Mutating a minibinder against BUD32

The target is the EKC/KEOPS complex subunit BUD32 from Sordariomycetes.

Target sequence: METDDIHYPPGFSLKDVVGWGNTGLVVLDASSNTIIKTPLDEDYKPLIAREEQIYERFTKKGGHHGILRYHGTFDSGIRLEYASNHHLRTVNNKGVSQNQRLRWAVQIAEAIVFTHAAGVIHGDLSCANIFLDEDFNAKLGDFAG

Starting binder sequence: DKLKKYLKKFEKLEEDSENKIYGRNAFKLIFFDDEFVIRVPVTDKEVIKEYLKLLKEFRKKIQ

This is the structural model for those sequences.
């Protein structure tokens, strides 16, 4: 279980981890302000590859500001925009104005329309995979579900 | 007020959309104290467009 059993992308270690899930490990690349989502092991590589193909579809359709920006592959993983304000779950309680909530609802809906145009339906949309950038814009991610 | 007026409009749209906005077919945005729930359609390409139009109208009214 210790860190010696975990495959990190080249140049990264436990100290760089900013996320951990059922399909992958997420490390922060501070030098480029991006994250790298890498498979937990060989069994998870097809899930990461599926997500890669989805982001490539979005890129071919011209991209959309409501989707985490895709920066290509790195090792066995994919490089994505770093959402510096994390995700909607971390801020979904008190203090959020109704205007801000509607702003996010519009952003999420616009992003969903774009994913449909690219032939993709998000299979596991939740507050934990709607990310927030430095300006608190909502961005969809985690398309391996 | 404006929140309750638009809640009625979303309820009407939900009735007209039937099962297309329940379960895994929609994402619930519950940012309020239980009085205002928005179901953002995820799977139906046409219902999401109707929701987006209504969301944009509502947002303009409260700006």
């Amino acid at each position: 279980m210790e860190t010696d059993d975990i495959h990190y992308p080249p140049g990264f270690s436990l100290k760089d981890v900013v996320g951990w899930g059922n399909t992958g490990l997420v490390v922060l690349d501070a030098s480029s302000n991006t994250i790298i989502k890498t498979p937990l092991d060989e069994d998870y590589k097809p899930l990461i590859a599926r997500e890669e193909q989805i982001y490539e579809r979005f890129t071919k359709k011209g991209g959309h500001h409501g989707i985490l920006r895709y920066h290509g592959t790195f090792d066995s993983g994919i490089r994505l925009e770093y959402a510096s304000n994390h995700h909607l779950r971390t801020v979904n309680n008190k203090g959020v104005s109704q205007n801000q909530r509607l702003r996010w609802a519009v952003q999420i809906a616009e992003a969903i329309v774009f994913t449909h145009a690219a032939g993709v339906i998000h299979g596991d949309l939740s507050c934990a995979n709607i990310f927030l950038d430095e300006d608190f814009n909502a961005k969809l991610g985690d398309f391996a579900g | 007020d404006k929140l309750k007026k638009y809640l009625k409009k979303f309820e009407k749209l939900e009735e007209d959309s039937e099962n297309k906005i329940y379960g895994r077919n929609a994402f619930k945005l519950i940012f309020f104290d239980d009085e205002f729930v928005i179901r953002v359609p995820v799977t139906d390409k046409e219902v999401i467009k109707e929701y987006l139009k209504l969301l944009k109208e509502f947002r303009k009214k409260i700006q």

All structures and binding effects here are computed, and only experiments could confirm them.

1. The binder's loop residue F32 contacts target Q98, and strand residue V40 contacts target A109. On its second helix, L52 meets target V106, A109 and E110, while K56 forms a salt bridge with E110. What does F32D/V40I/L52Y/K56W do? Result: Predicted affinity decreases sharply, and no reliable pose emerges. The aromatic rings may crowd the target helix, and tryptophan cannot keep the salt bridge. The starting binder remains the working design.

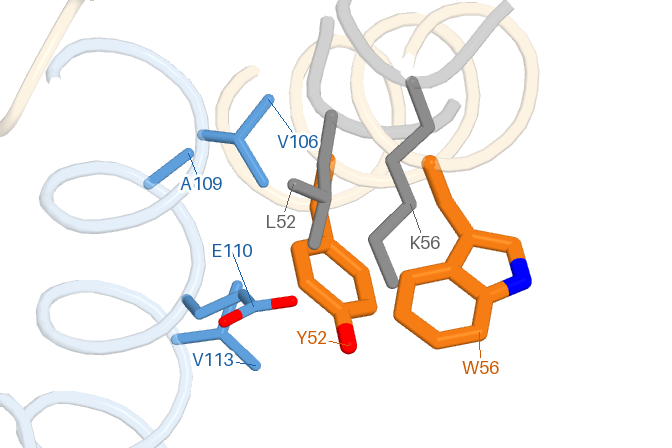
L52Y and K56W near target V106, A109, E110 and V113, with old side chains gray, new ones orange and target residues blue. Here and below, any dashes link polar atoms that lie close in one sampled model; the text counts only contacts that most of the models share.

2. Binder L29 rests on target A105, F31 packs against R101 and hydrogen-bonds to it through the backbone, F32 meets Q98, and terminal Q63 grazes N99. How does L29I/F31L/F32L/Q63F fare? Result: It ranks lower and is dropped. F63 gains contact with target Q98, N99 and L102, but L31 trades R101 for L102, which binder I62 lets go. Losing the hold on R101 may outweigh the gains.

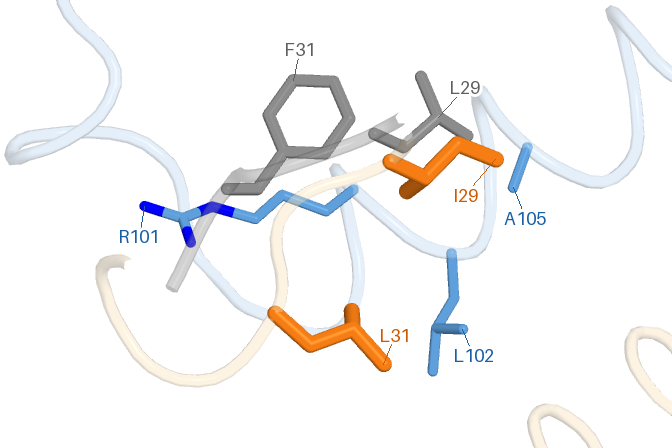
F31L and L29I near target R101, L102 and A105, with the old binder overlaid on the new pose.

3. On the binder's first helix, L3 only brushes target Q98. F32 packs against that same glutamine, and V40 against target A109. What follows from L3E/F32L/V40I? Result: Predicted affinity increases, and this mutant becomes the working design. E3 hydrogen-bonds to target Q98, L32 keeps only a light touch there, and I40 covers both A105 and A109. Glutamate suits an amide partner, and isoleucine plausibly fills space over the small alanines, though no mutation is tested alone.

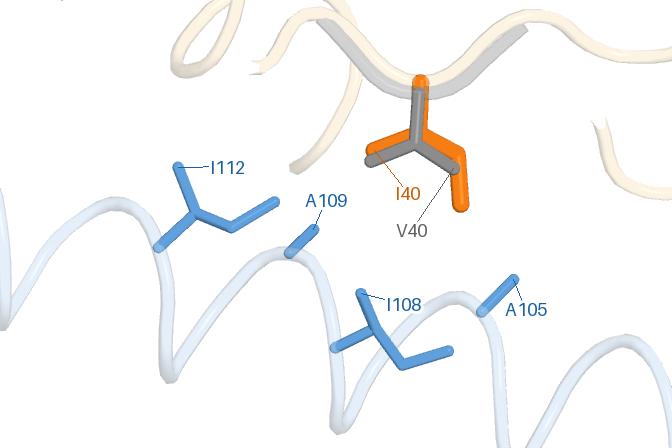
V40I beside target A105, I108, A109 and I112.

4. Binder F31 now lies against target Q98, R101 and L102. Along the second helix, L55 contacts target A105, F58 contacts L102, and R59 contacts L102 and the like-charged R103. What is the effect of F31A/L55K/F58I/R59E? Result: The mutant ranks far lower, without a dependable pose. Glutamate might complement target R103, but removing two rings and placing lysine against A105 probably costs too much nonpolar packing.

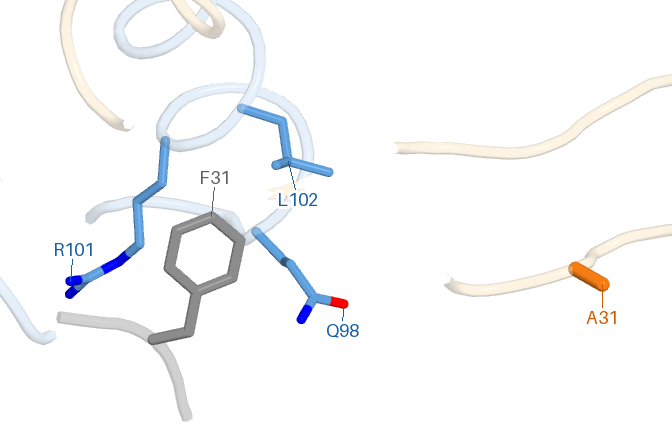
F31A near target Q98, R101 and L102, overlaid on the working design's pose.

5. Binder F27, on the first strand, nestles among target L88, I108, L125, S126, C127 and I130. L32 skims Q98, I40 covers A105 and A109, and R59 meets L102 and R103. How does F27T/L32E/I40V/R59Q compare? Result: It is expected to reduce affinity. T27 hydrogen-bonds to the backbone of target L125 but leaves the rest of that pocket. E32 meets target N93, while V40 and Q59 make only glancing contacts. The new hydrogen bond apparently cannot repay the lost packing.

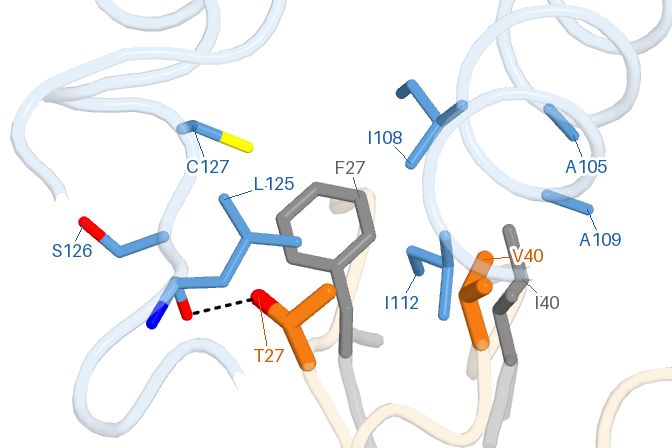
F27T and I40V with target A105, I108, A109, I112, L125, S126 and C127.

6. With binder F27 in the pocket around target L125, L32 near Q98 and L55 on A105, what does F27Y/L32F/L55A do? Result: It is predicted to destabilize the complex greatly, and no pose is convincing. Since F32 was accommodated in the starting binder, the likelier causes are a hydroxyl in a largely nonpolar pocket and a gap left by alanine.

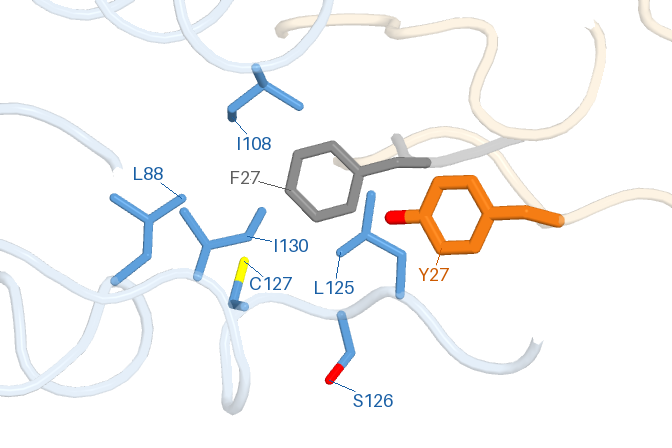
F27Y among target L88, I108, L125, S126, C127 and I130, overlaid on the working design's pose.

7. Binder E3 hydrogen-bonds to target Q98, loop residue D44 lightly touches H116, and L52 sits against V106, A109 and E110. What happens with E3R/D44T/L52P? Result: Predicted affinity falls steeply, with no trustworthy pose. Proline lacks the backbone NH that a helix needs, so it may distort the binder's second helix.

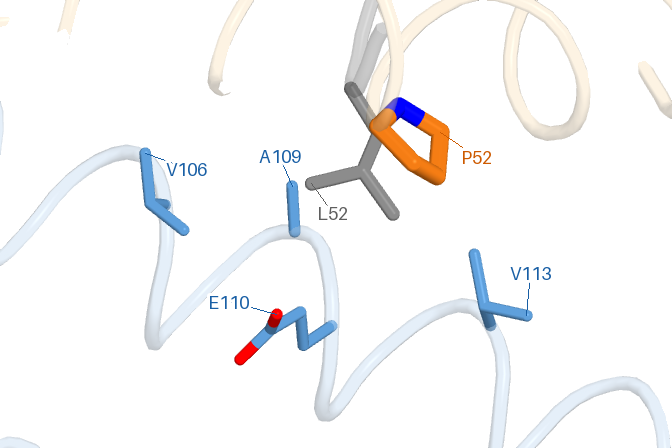
L52P near target V106, A109, E110 and V113, overlaid on the working design's pose.

8. Binder F27 occupies the target's L125 pocket, loop residue T43 contacts I121, and helical I48 spans A109, I112 and V113. Where does F27T/T43K/I48V rank? Result: It ranks lower. T27 scarcely reaches target L125, K43 retains I121, and V48 meets I112 and H116 but gives up A109 and V113. The smaller side chains at 27 and 48 probably leave nonpolar surface uncovered.

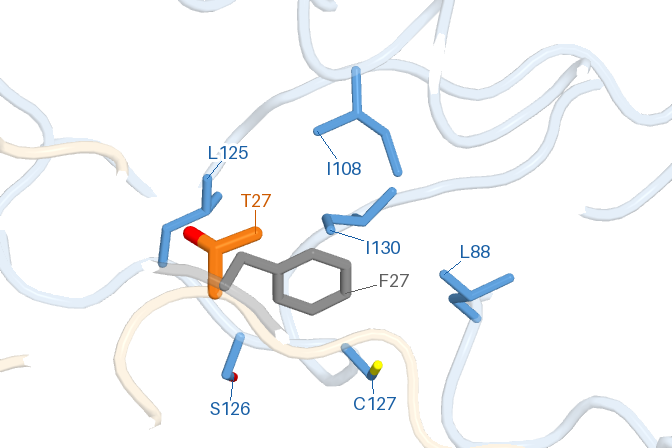
F27T with target L88, I108, L125, S126, C127 and I130.

9. Binder E3 bonds to target Q98, L29 rests on A105, K56 pairs with E110, and R59 lies along L102 and R103. What comes of E3M/L29W/K56L/R59F? Result: The set is predicted to be very harmful, and its placement is uncertain. The mutations remove the side chains behind a hydrogen bond and a salt bridge, and tryptophan may be too bulky over target A105.

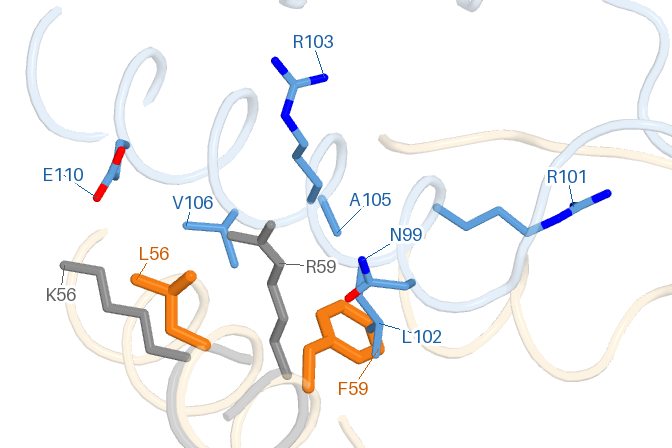
R59F and K56L near target N99, R101, L102, R103, A105, V106 and E110, overlaid on the working design's pose.

10. Binder E3 meets target Q98, F27 fills the L125 pocket, and L52 and L55 cover the helix from A105 to E110. How does E3S/F27D/L52K/L55K fare? Result: It ranks far lower and yields no credible pose. Charged groups replace three hydrophobic side chains, and stripping water from them at the interface is probably too costly.

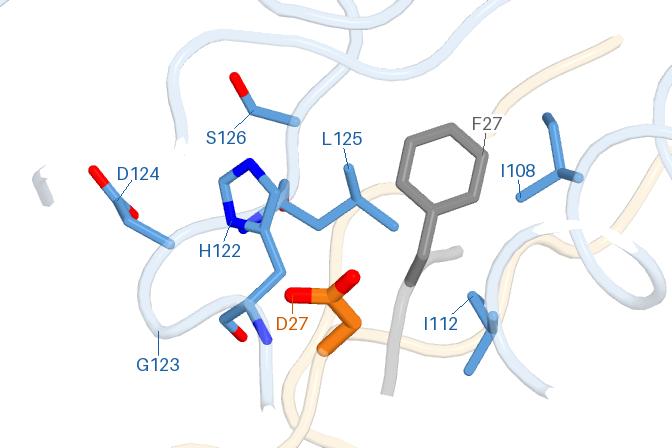
F27D near target I108, I112, H122, G123, D124, L125 and S126, overlaid on the working design's pose.

11. Binder F27 sits in the target's L125 pocket, and the backbone of strand residue I30 hydrogen-bonds to R101. L55 contacts A105, and R59 contacts L102 and R103. What does F27I/I30V/L55Y/R59H do? Result: It is expected to reduce affinity greatly. I27 holds only target L125, and V30 loses the R101 bond. H59 hydrogen-bonds to target N99, and binder D34 pairs with R101. Y55 stays on target A105 while binder L29 loses it, suggesting that tyrosine crowds its neighbor.

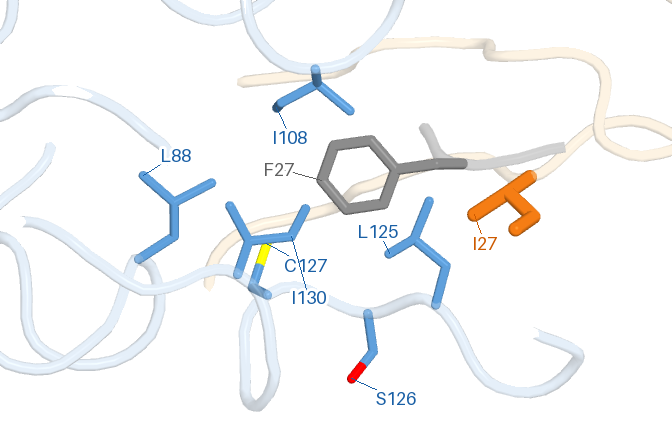
F27I among target L88, I108, L125, S126, C127 and I130.

12. Binder loop residue K45 leans on target H116, I48 spans A109, I112 and V113, and F58 contacts L102. What is the effect of K45S/I48T/F58L? Result: Predicted affinity decreases. S45 and L58 keep their partners, but T48 loses target A109. Binder V42 and T43 also part from target H122, L125 and I121, so smaller, polar side chains nearby may loosen this loop.

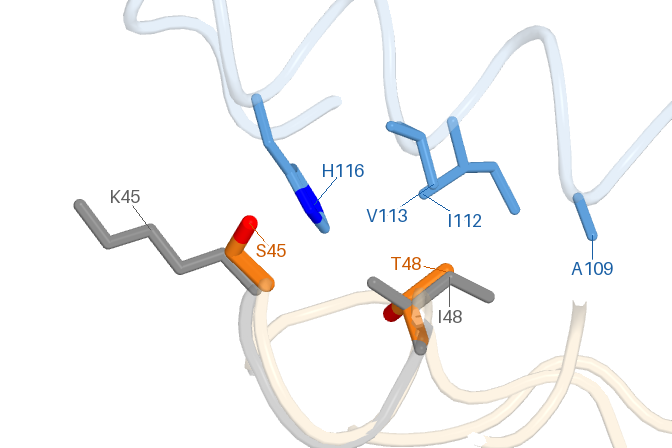
I48T and K45S beside target A109, I112, V113 and H116.

13. Binder I40 covers target A105 and A109, helical K49 grazes V113, and K56 pairs with E110. How does I40D/K49Q/K56R compare? Result: It is predicted to destabilize the complex severely. Q49 packs against target V113 and R56 preserves the salt bridge, but D40 finds no lasting partner. The binder shifts, and its F27 loses target S126, C127 and I130. A carboxylate facing nonpolar surface is the likeliest cause.

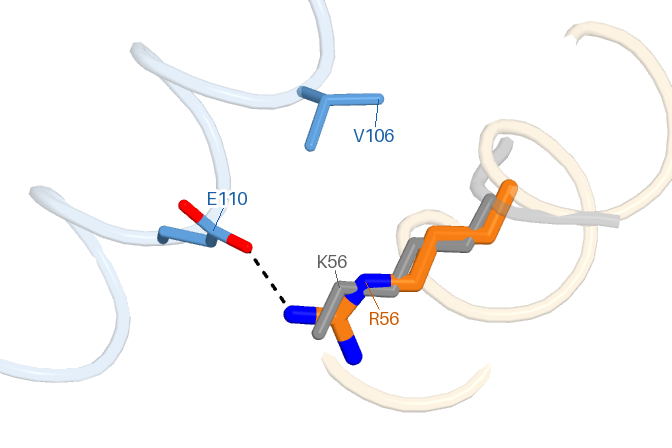
K56R with target V106 and E110.

14. Binder E3 bonds to target Q98, L55 rests on A105, and Q63 just reaches N99. What follows from E3V/L55Y/Q63S? Result: The mutant ranks far lower, with no well-defined pose. Valine's side chain cannot hydrogen-bond to Q98, and tyrosine may again be too large at 55.

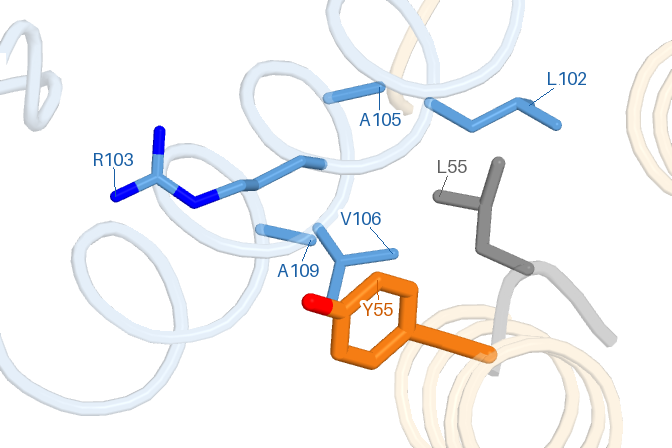
L55Y near target L102, R103, A105, V106 and A109, overlaid on the working design's pose.

15. Binder E3 and the I30 backbone hydrogen-bond to target Q98 and R101 respectively, while K45 contacts H116. What does E3Q/I30V/K45E do? Result: Predicted affinity decreases sharply. Q3 keeps its bond, but V30 and E45 lack stable target contacts, and binder V42 loses target H122 and L125. The charge reversal may unsettle that loop, although the contacts do not fully explain so large a drop.

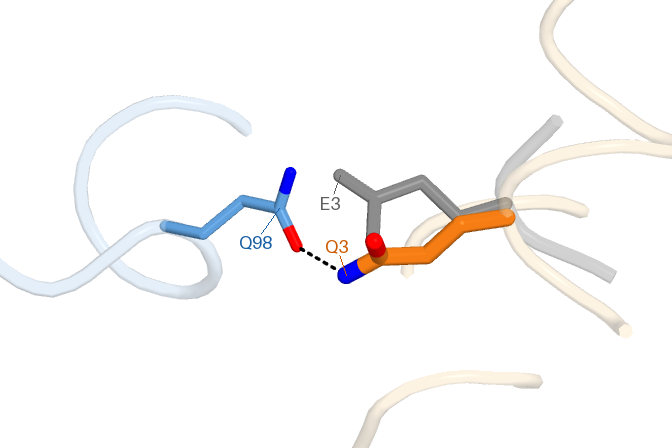
E3Q beside target Q98.

16. Binder F27 fills the target's L125 pocket, and the I30 backbone bonds to R101. Loop residue D33 and strand residue F36 have no consistent target partners. How does F27I/I30V/D33P/F36Y fare? Result: It is expected to enhance affinity and becomes the working design. I27 packs against target L125, S126 and I130. V30 brushes target N92, P33 brushes G95, and Y36 brushes Q98 and R101. Binder I38 and I40 gain target A105 and I108 respectively. Proline may stiffen the loop and help seat the strands. Because F27I/I30V also appeared in mutant 11, its value seems to depend on the accompanying mutations.

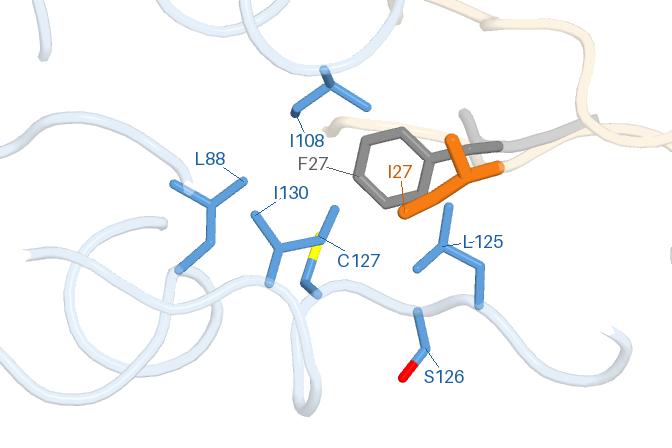
F27I with target L88, I108, L125, S126, C127 and I130.

Mutant 16 is the best design overall. It carries L3E/F27I/I30V/F32L/D33P/F36Y/V40I, ranks far higher than the starting binder and has a confidently predicted interface.

Final binder sequence: DKEKKYLKKFEKLEEDSENKIYGRNAIKLVFLPDEYVIRIPVTDKEVIKEYLKLLKEFRKKIQ

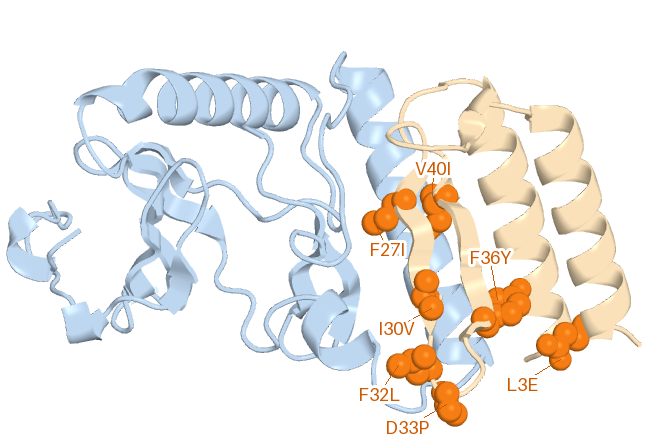
The final complex, with the target pale blue, the binder pale orange and side chains that differ from the start as orange spheres.

The predictions favor nonpolar coverage of the target helix from L102 to V113. Binder L29, I38, I40, I48, L52 and L55 supply medium-sized aliphatic side chains, with F58 and I62 over target L102. The pocket around target L125 and I130 appears to suit phenylalanine or, in the right setting, isoleucine at binder position 27. Binder F31 provides a ring against target R101 and W104.

Around that core, the favored design pairs binder E3 with target Q98, D34 with R101 and K56 with E110. Backbone hydrogen bonds link binder L32 to target N92 and binder V42 to target H116, supported by K45 on H116 and T43 on I121.

The predictions disfavor charges at binder positions 27, 40, 52 and 55, threonine or tyrosine at 27, smaller residues at 31 and 48, large rings at 29, 52 and 55, proline in the second helix, and loss of the positive charge at 45 or 56. Every mutant combines several mutations, so these preferences for single positions remain inferences.